# Shaping a minibinder for an Amycolatopsis DUF397 protein

The binder covers a stretch of beta strands and adjoining loops on a DUF397 domain-containing protein from Amycolatopsis. Valine, methionine and leucine form a hydrophobic patch on the strands, alongside two glutamates. The loops offer a phenylalanine, an aspartate and an arginine.

Target sequence: MWDKPGLTWVIGPWDEVTVEETGPDPAFPPVLMISGTSGLLTIRPPSTPSTWMTRVRFLHQLRDGADELAALLAKRAAE

Starting binder, 77 residues: HPKLKKVEVKLTVSKKQKKAAVLIRQGKKTRAQIVKVKDGIAIIRFPFNLNLDFAFVAVFFPDDSSLIVKVPKKDVN

Predicted structure:
Amino acid sequence: MWDKPGLTWVIGPWDEVTVEETGPDPAFPPVLMISGTSGLLTIRPPSTPSTWMTRVRFLHQLRDGADELAALLAKRAAE
Amino acid sequence: HPKLKKVEVKLTVSKKQKKAAVLIRQGKKTRAQIVKVKDGIAIIRFPFNLNLDFAFVAVFFPDDSSLIVKVPKKDVN
Repeated sequence: MWDKPGLTWVIGPWDEVTVEETGPDPAFPPVLMISGTSGLLTIRPPSTPSTWMTRVRFLHQLRDGADELAALLAKRAAE
Repeated sequence: HPKLKKVEVKLTVSKKQKKAAVLIRQGKKTRAQIVKVKDGIAIIRFPFNLNLDFAFVAVFFPDDSSLIVKVPKKDVN
């Protein structure tokens, strides 16, 4: 079981977010990849399909959190 | 025009592993491949763009373990 110690990603001006697939092998689901100039972060579901619906819910929560942060930053930048 | 050099990354991994998924990110380009694991060794071959300082090699196993290796240009010479 993968465990996650604390991690901070400071967003750089050229950072990218992509969804990557490794091919048709059912053992390897798609991966959310965050790429920076000095780092790489992957966020992926487990390989077990029965887990995927809870992970879809988490990914929607991540989407909503990112939207909220973006809105807050835009508001403060306009002040 | 990218300046490409073929590189080989050899990884020692659990002997229980039989295959791995690999994502190779260099600049804005991502390459994907599946590699076989033999006797705990995974060999990953890809073209390295010498115009860039490093590549990231992300490796995923069916048991949900993973690792990421940073390959600097200095190691390609």

Nothing here is measured in the laboratory: the structures and the effects of all changes are computed. Each mutant is made from, and compared with, the best design so far, called the current lead.

## L23->I and F60->Q

Binder L23 rests against target E20, T22 and V31, while binder F60 lies against target V31, T42 and R44. With isoleucine and glutamine in their places, predicted affinity falls. No reliable binding arrangement emerges. Poorer hydrophobic cover for target V31 is a plausible cause, though either change could be responsible.

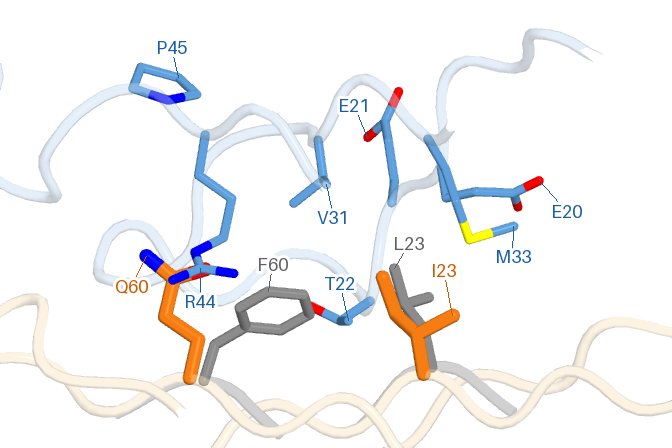
L23->I and F60->Q, with old side chains in gray, new ones in orange, and target residues including E20, V31 and R44 in blue. Here and below, any dashes link polar atoms that lie close in one sampled model; a bond that most other predictions lack is treated as absent in the text.

## P62->F and I68->E

Binder P62 touches target F28 and makes a backbone hydrogen bond to target S47; binder I68 meets target L40. Replacing both is computed to be unfavorable. The binder's placement becomes uncertain, perhaps because the loop loses proline's rigidity or because a charge lands beside a leucine.

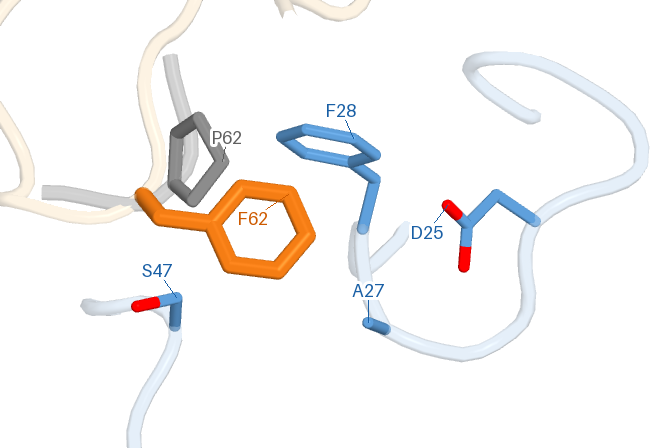
P62->F near target A27, F28 and S47.

## K28->R and A58->I

Binder K28 forms a salt bridge with target E16, and binder A58 only grazes target L40 and T42. Predicted affinity is essentially unchanged, so neither change is kept. Arginine preserves the bridge. Isoleucine reaches target L40, but binder I68 loses its contact there, suggesting that packing is merely redistributed.

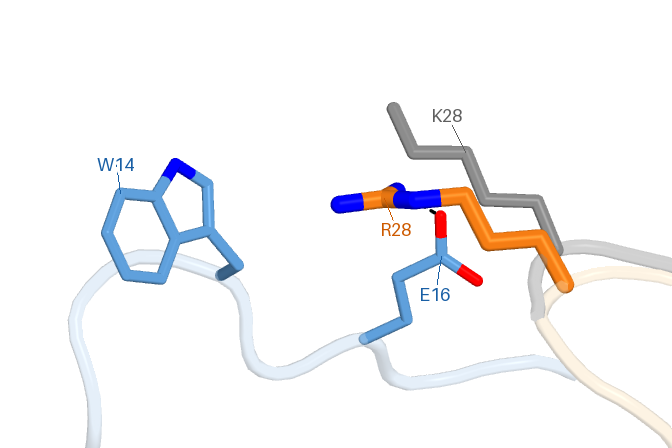
K28->R beside target W14 and E16.

## A20->V and K28->F

This mutant enlarges binder A20, which hardly reaches target F28, and removes the charge of binder K28, a partner of target E16. The computed effect is neutral, and the current lead stays. Valine remains peripheral, while the new phenylalanine touches target E16 without a salt bridge. That bridge appears dispensable, possibly because binder R25 also pairs with the same glutamate.

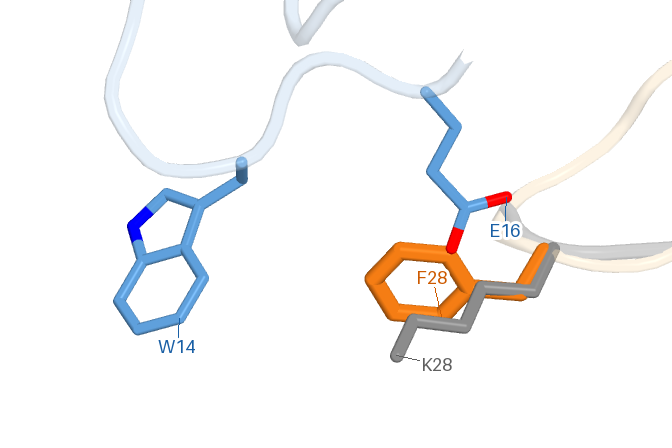
K28->F beside target W14 and E16.

## I34->L and F60->Y

Binder I34 leans on target F28, and binder F60 covers target V31, T42 and R44. These conservative changes leave predicted affinity about level and are not carried forward. Both new residues keep the old contacts, and tyrosine adds a hydrogen bond to target T42. That bond may only repay the cost of taking the hydroxyl out of water.

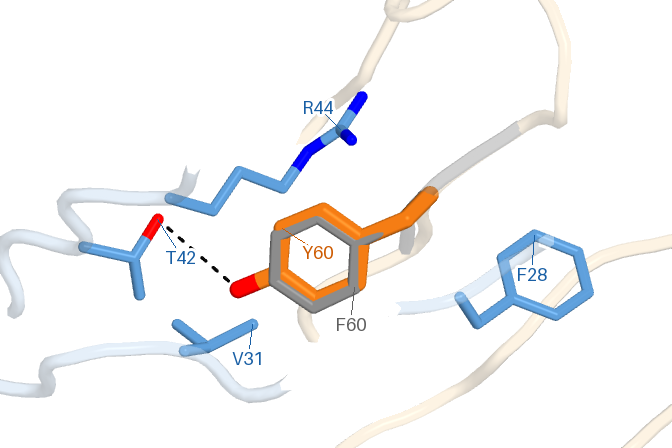
F60->Y among target F28, V31, T42 and R44.

## A21->L and R25->Q

Binder A21 sits against target T22 and F28. Binder R25 pairs with target E16, lies across M33, S35 and L40, and hydrogen-bonds to S35. The mutant is computed to be unfavorable and has no dependable docked structure. Leucine may crowd a small space, or the shorter, neutral glutamine may fail to replace arginine's contacts.

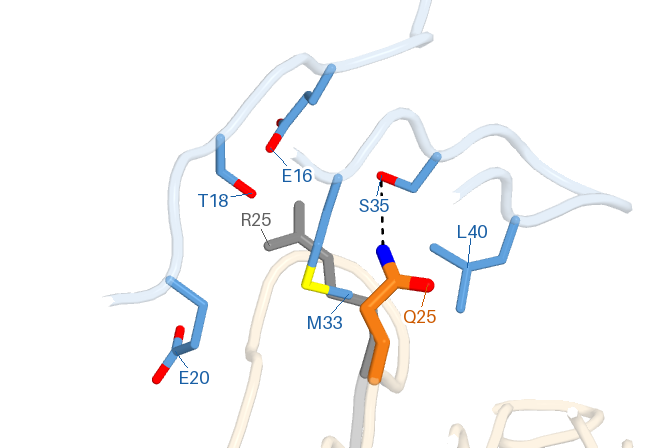
R25->Q with target E16, M33, S35 and L40.

## A20->V, A21->W and I34->Y

Three binder residues near target F28 grow: A20 skims it, I34 rests on it, and A21 touches both it and target T22. Predicted affinity falls. The new residues keep those partners, but binder L23 loses target V31 and binder A32 loses target T22. The combined bulk may wedge the surfaces apart, although no single change can be blamed.

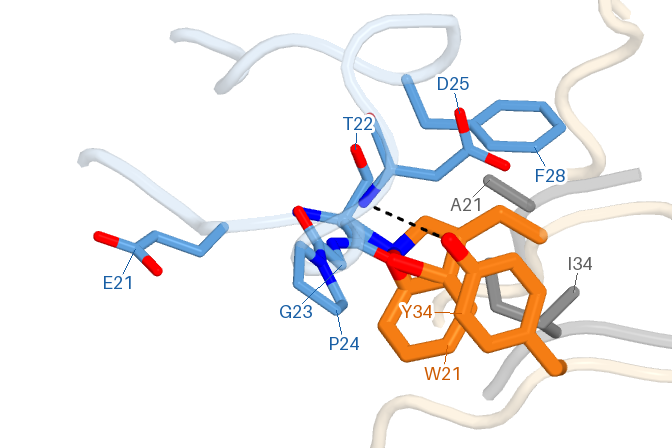
A21->W and I34->Y along target E21 to D25 and F28.

## R25->A and S66->W

Binder R25 spans target E16, M33, S35 and L40, whereas binder S66 just brushes target R44. Shortening the first and enlarging the second is computed to be unfavorable. The complex is too uncertain to assign contacts. Losing arginine's charge and reach is a likely cost, but the bulky tryptophan may contribute.

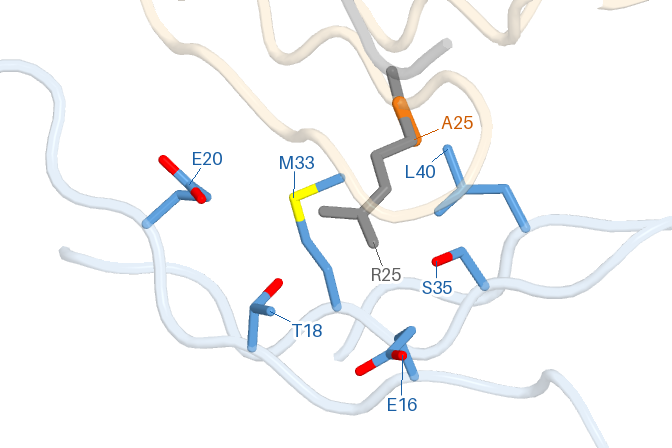
R25->A facing target E16, M33, S35 and L40.

## I34->L and D64->V

Binder I34 contacts target F28. In a binder loop, D64 forms a salt bridge with target R44, touches P46 and hydrogen-bonds to S47. Predicted affinity falls for this pair. Leucine keeps its contact, but valine retains only a backbone hydrogen bond to target R44. Since I34->L appears in an earlier neutral mutant, the lost carboxylate is the likelier cause.

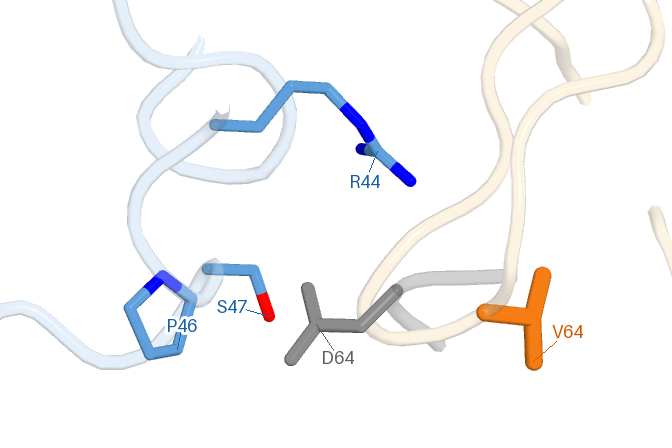
D64->V near target R44, P46 and S47.

## F60->N and S66->Q

Binder F60 covers target V31, T42 and R44, and binder S66 lies at the fringe of that arginine. Installing two amides is computed to be unfavorable, so the starting design remains the current lead. Asparagine hydrogen-bonds to target R44 but gives up V31 and T42, while glutamine makes only glancing contact. A polar bond seems a poor substitute for the ring's packing.

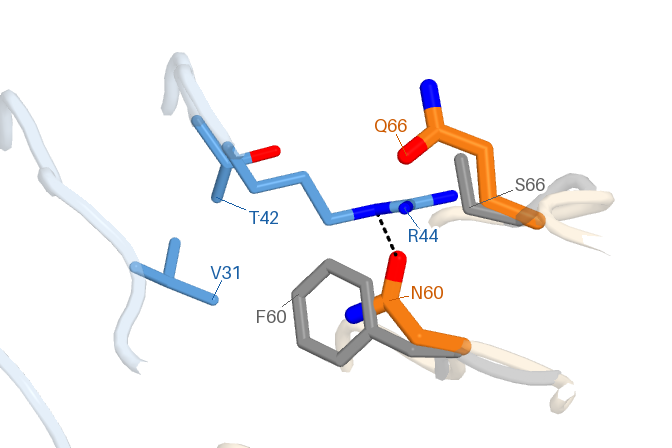
F60->N and S66->Q with target V31, T42 and R44.

## Q33->A and S66->D

Binder Q33, in the third strand, has no steady partner on the target, and binder S66 scarcely reaches target R44. Predicted affinity rises, and this mutant becomes the current lead. Aspartate forms a salt bridge with target R44, while alanine only skims target T22. Binder I34 also gains target T22, and binder F54 gains target S38. The new charge pair is the most direct explanation, though the changes are not tested separately.

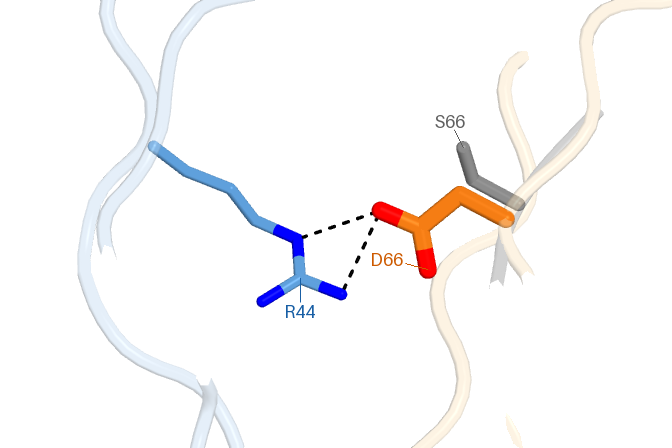
S66->D beside target R44.

## K19->R, L23->M and D64->E

Binder K19 pairs with target D25 and touches F28. Binder L23 contacts target E20, T22 and V31, and binder D64 engages target R44, P46 and S47. The combination is computed to be favorable, and all three changes join the current lead.

Arginine keeps lysine's partners. Methionine trades target T22 for E21 and M33, so its flexible chain may fit the strands better. Glutamate holds target P46 and the S47 backbone but loses the bridge to R44, a loss that binder D66 may cushion.

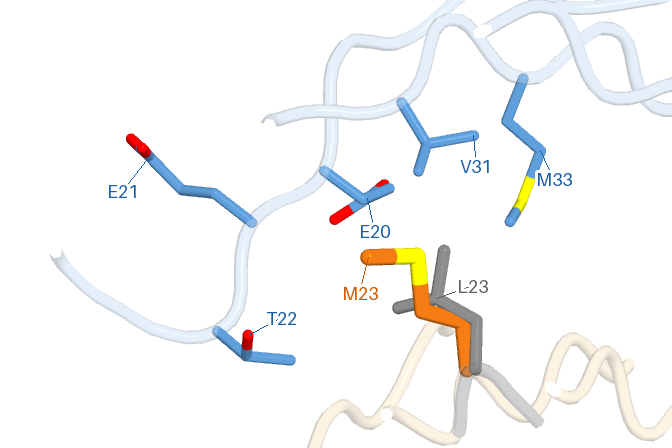
L23->M among target E20, E21, T22, V31 and M33.

## M23->N, T30->R and E64->T

Binder M23 spreads over target E20, E21, V31 and M33; binder T30 hydrogen-bonds to target E20; and binder E64 meets target P46 and S47. Predicted affinity falls sharply, and the binder cannot be placed with confidence. A short amide probably suits the hydrophobic patch poorly, and arginine may not fit threonine's space, but the three effects cannot be separated.

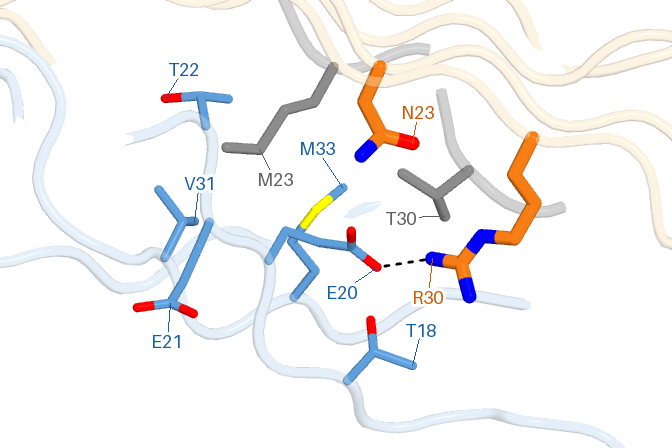
M23->N and T30->R near target T18, E20, V31 and M33.

## E64->T and D66->Y

Both acids belong to the binder's loop: E64 contacts target P46 and S47, and D66 pairs with target R44. Replacing them is computed to be strongly unfavorable. Threonine keeps target P46 and makes a backbone hydrogen bond to R44, but tyrosine finds no steady partner. Target R44 is left without a salt bridge to the binder, which probably explains much of the loss.

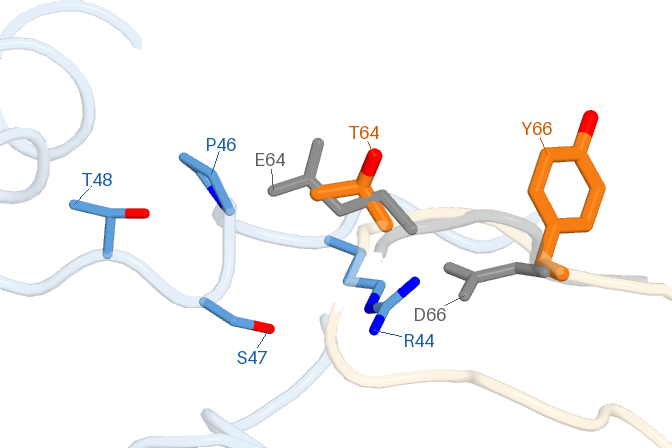
E64->T and D66->Y with target R44, P46 and S47.

## R25->D and A32->P

This mutant reverses the charge of binder R25, which reaches target E16, M33, S35 and L40. Proline replaces binder A32, which lightly touches target E21 and T22. Predicted affinity falls steeply.

The aspartate hardly meets the target, and binder M23 loses target E21 and V31. Proline settles against target E21 and T22, and binder K29 takes up a bridge to target E16, but these gains do not compensate. Repulsion from the target's glutamates and distortion of the binder's third strand by proline are both plausible causes.

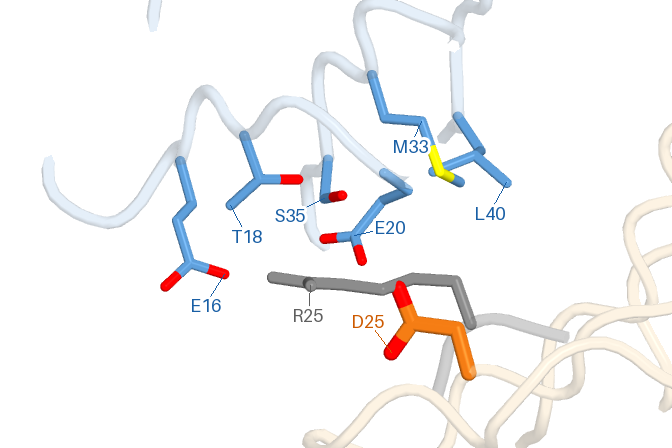
R25->D with target E16, E20, M33, S35 and L40.

## R19->K, E64->D and D66->A

Binder R19, against target D25 and F28, and binder E64, against target P46 and S47, return to their starting identities. Binder D66, the partner of target R44, becomes alanine. The result is computed to be highly unfavorable.

Lysine keeps the same partners and binder D64 regains its bridge to target R44, while alanine makes no lasting contact. An acid at binder position 64 apparently cannot stand in for one at 66, although the contacts alone do not explain so large a loss.

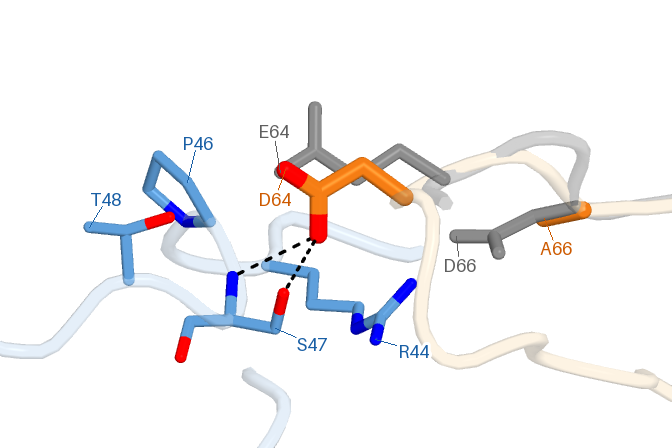
E64->D and D66->A near target R44, P46 and S47.

## F60->Y and P62->K

Binder F60 lies on target V31, T42 and R44, and binder P62 now nestles against target A27 and F28. Predicted affinity falls, and the current lead stands. Tyrosine preserves the ring's contacts; lysine makes a backbone hydrogen bond to target S47 but loses proline's packing. Because F60->Y is tolerated in an earlier mutant, suspicion rests mainly on removing the proline.

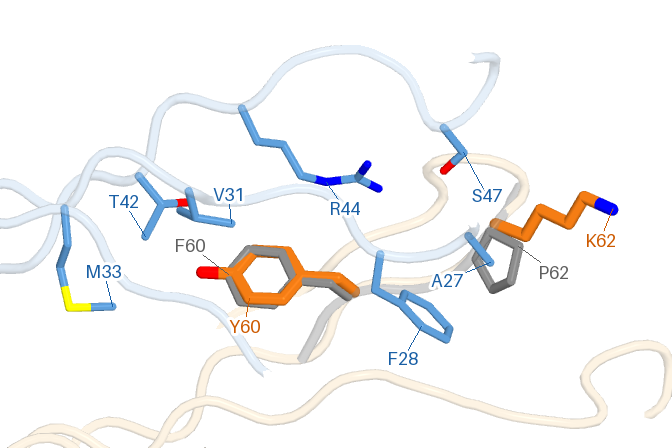
F60->Y and P62->K with target A27, F28, V31, R44 and S47.

## I34->Y and F56->Y

Binder I34 touches target T22 and F28, and binder F56 touches target S38, G39 and L40. With tyrosine at both positions, predicted affinity rises, and both changes are kept.

Binder Y34 extends along the target loop from T22 to D25, retains F28, and hydrogen-bonds to the backbone of G23 and D25. Binder Y56 keeps target G39 and L40, while binder R25 gains a bridge to target E20. The loop contacts suggest that Y34 contributes most, though it is not tested alone. It lacks those hydrogen bonds in the earlier mutant containing A21->W, so it may need a small neighbor.

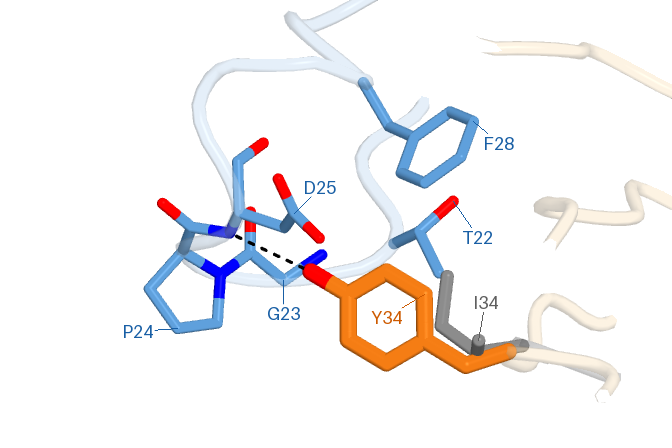
I34->Y beside target T22, G23, P24, D25 and F28.

## The final design and the target's preferences

This last mutant is the best design overall, with predicted affinity far above that of the start and a confidently modelled interface. It carries K19->R, L23->M, Q33->A, I34->Y, F56->Y, D64->E and S66->D.

Final sequence: HPKLKKVEVKLTVSKKQKRAAVMIRQGKKTRAAYVKVKDGIAIIRFPFNLNLDFAYVAVFFPDESDLIVKVPKKDVN

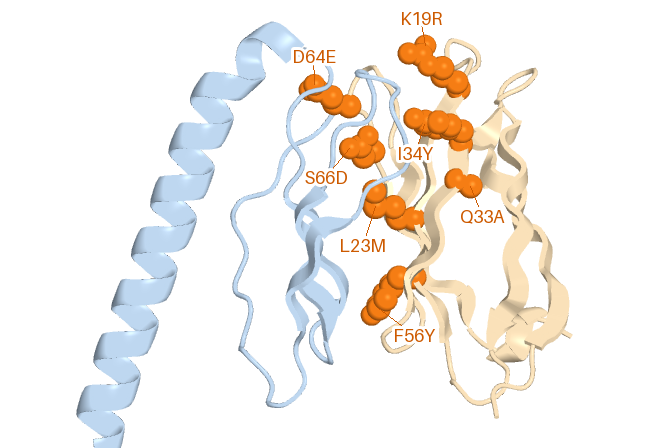
The final complex, with the target in pale blue, the binder in pale orange, and side chains that differ from the start as orange spheres.

The predictions favor a hydrophobic center: methionine at binder position 23 over target V31 and M33, an aromatic ring at binder 60 over target V31 and T42, and an aromatic at binder 56 with isoleucine at 68 beside target L40. Around target F28, they favor binder Y34, a small residue at 21 and proline at 62.

They also favor complementary charges around that center: arginine at binder 25 for target E16 and E20, a basic residue at binder 19 for target D25, and aspartate at binder 66 for target R44. An acid at binder 64 suits the neighboring target P46 and S47, whereas the charge at binder 28 appears optional.

Because the changes come in groups, each preference is an inference. Taken together, the predictions argue against short polar side chains at binder 23 or 60, bulk at 21, replacing R25 or P62, and stripping the acids from the loop that faces target R44.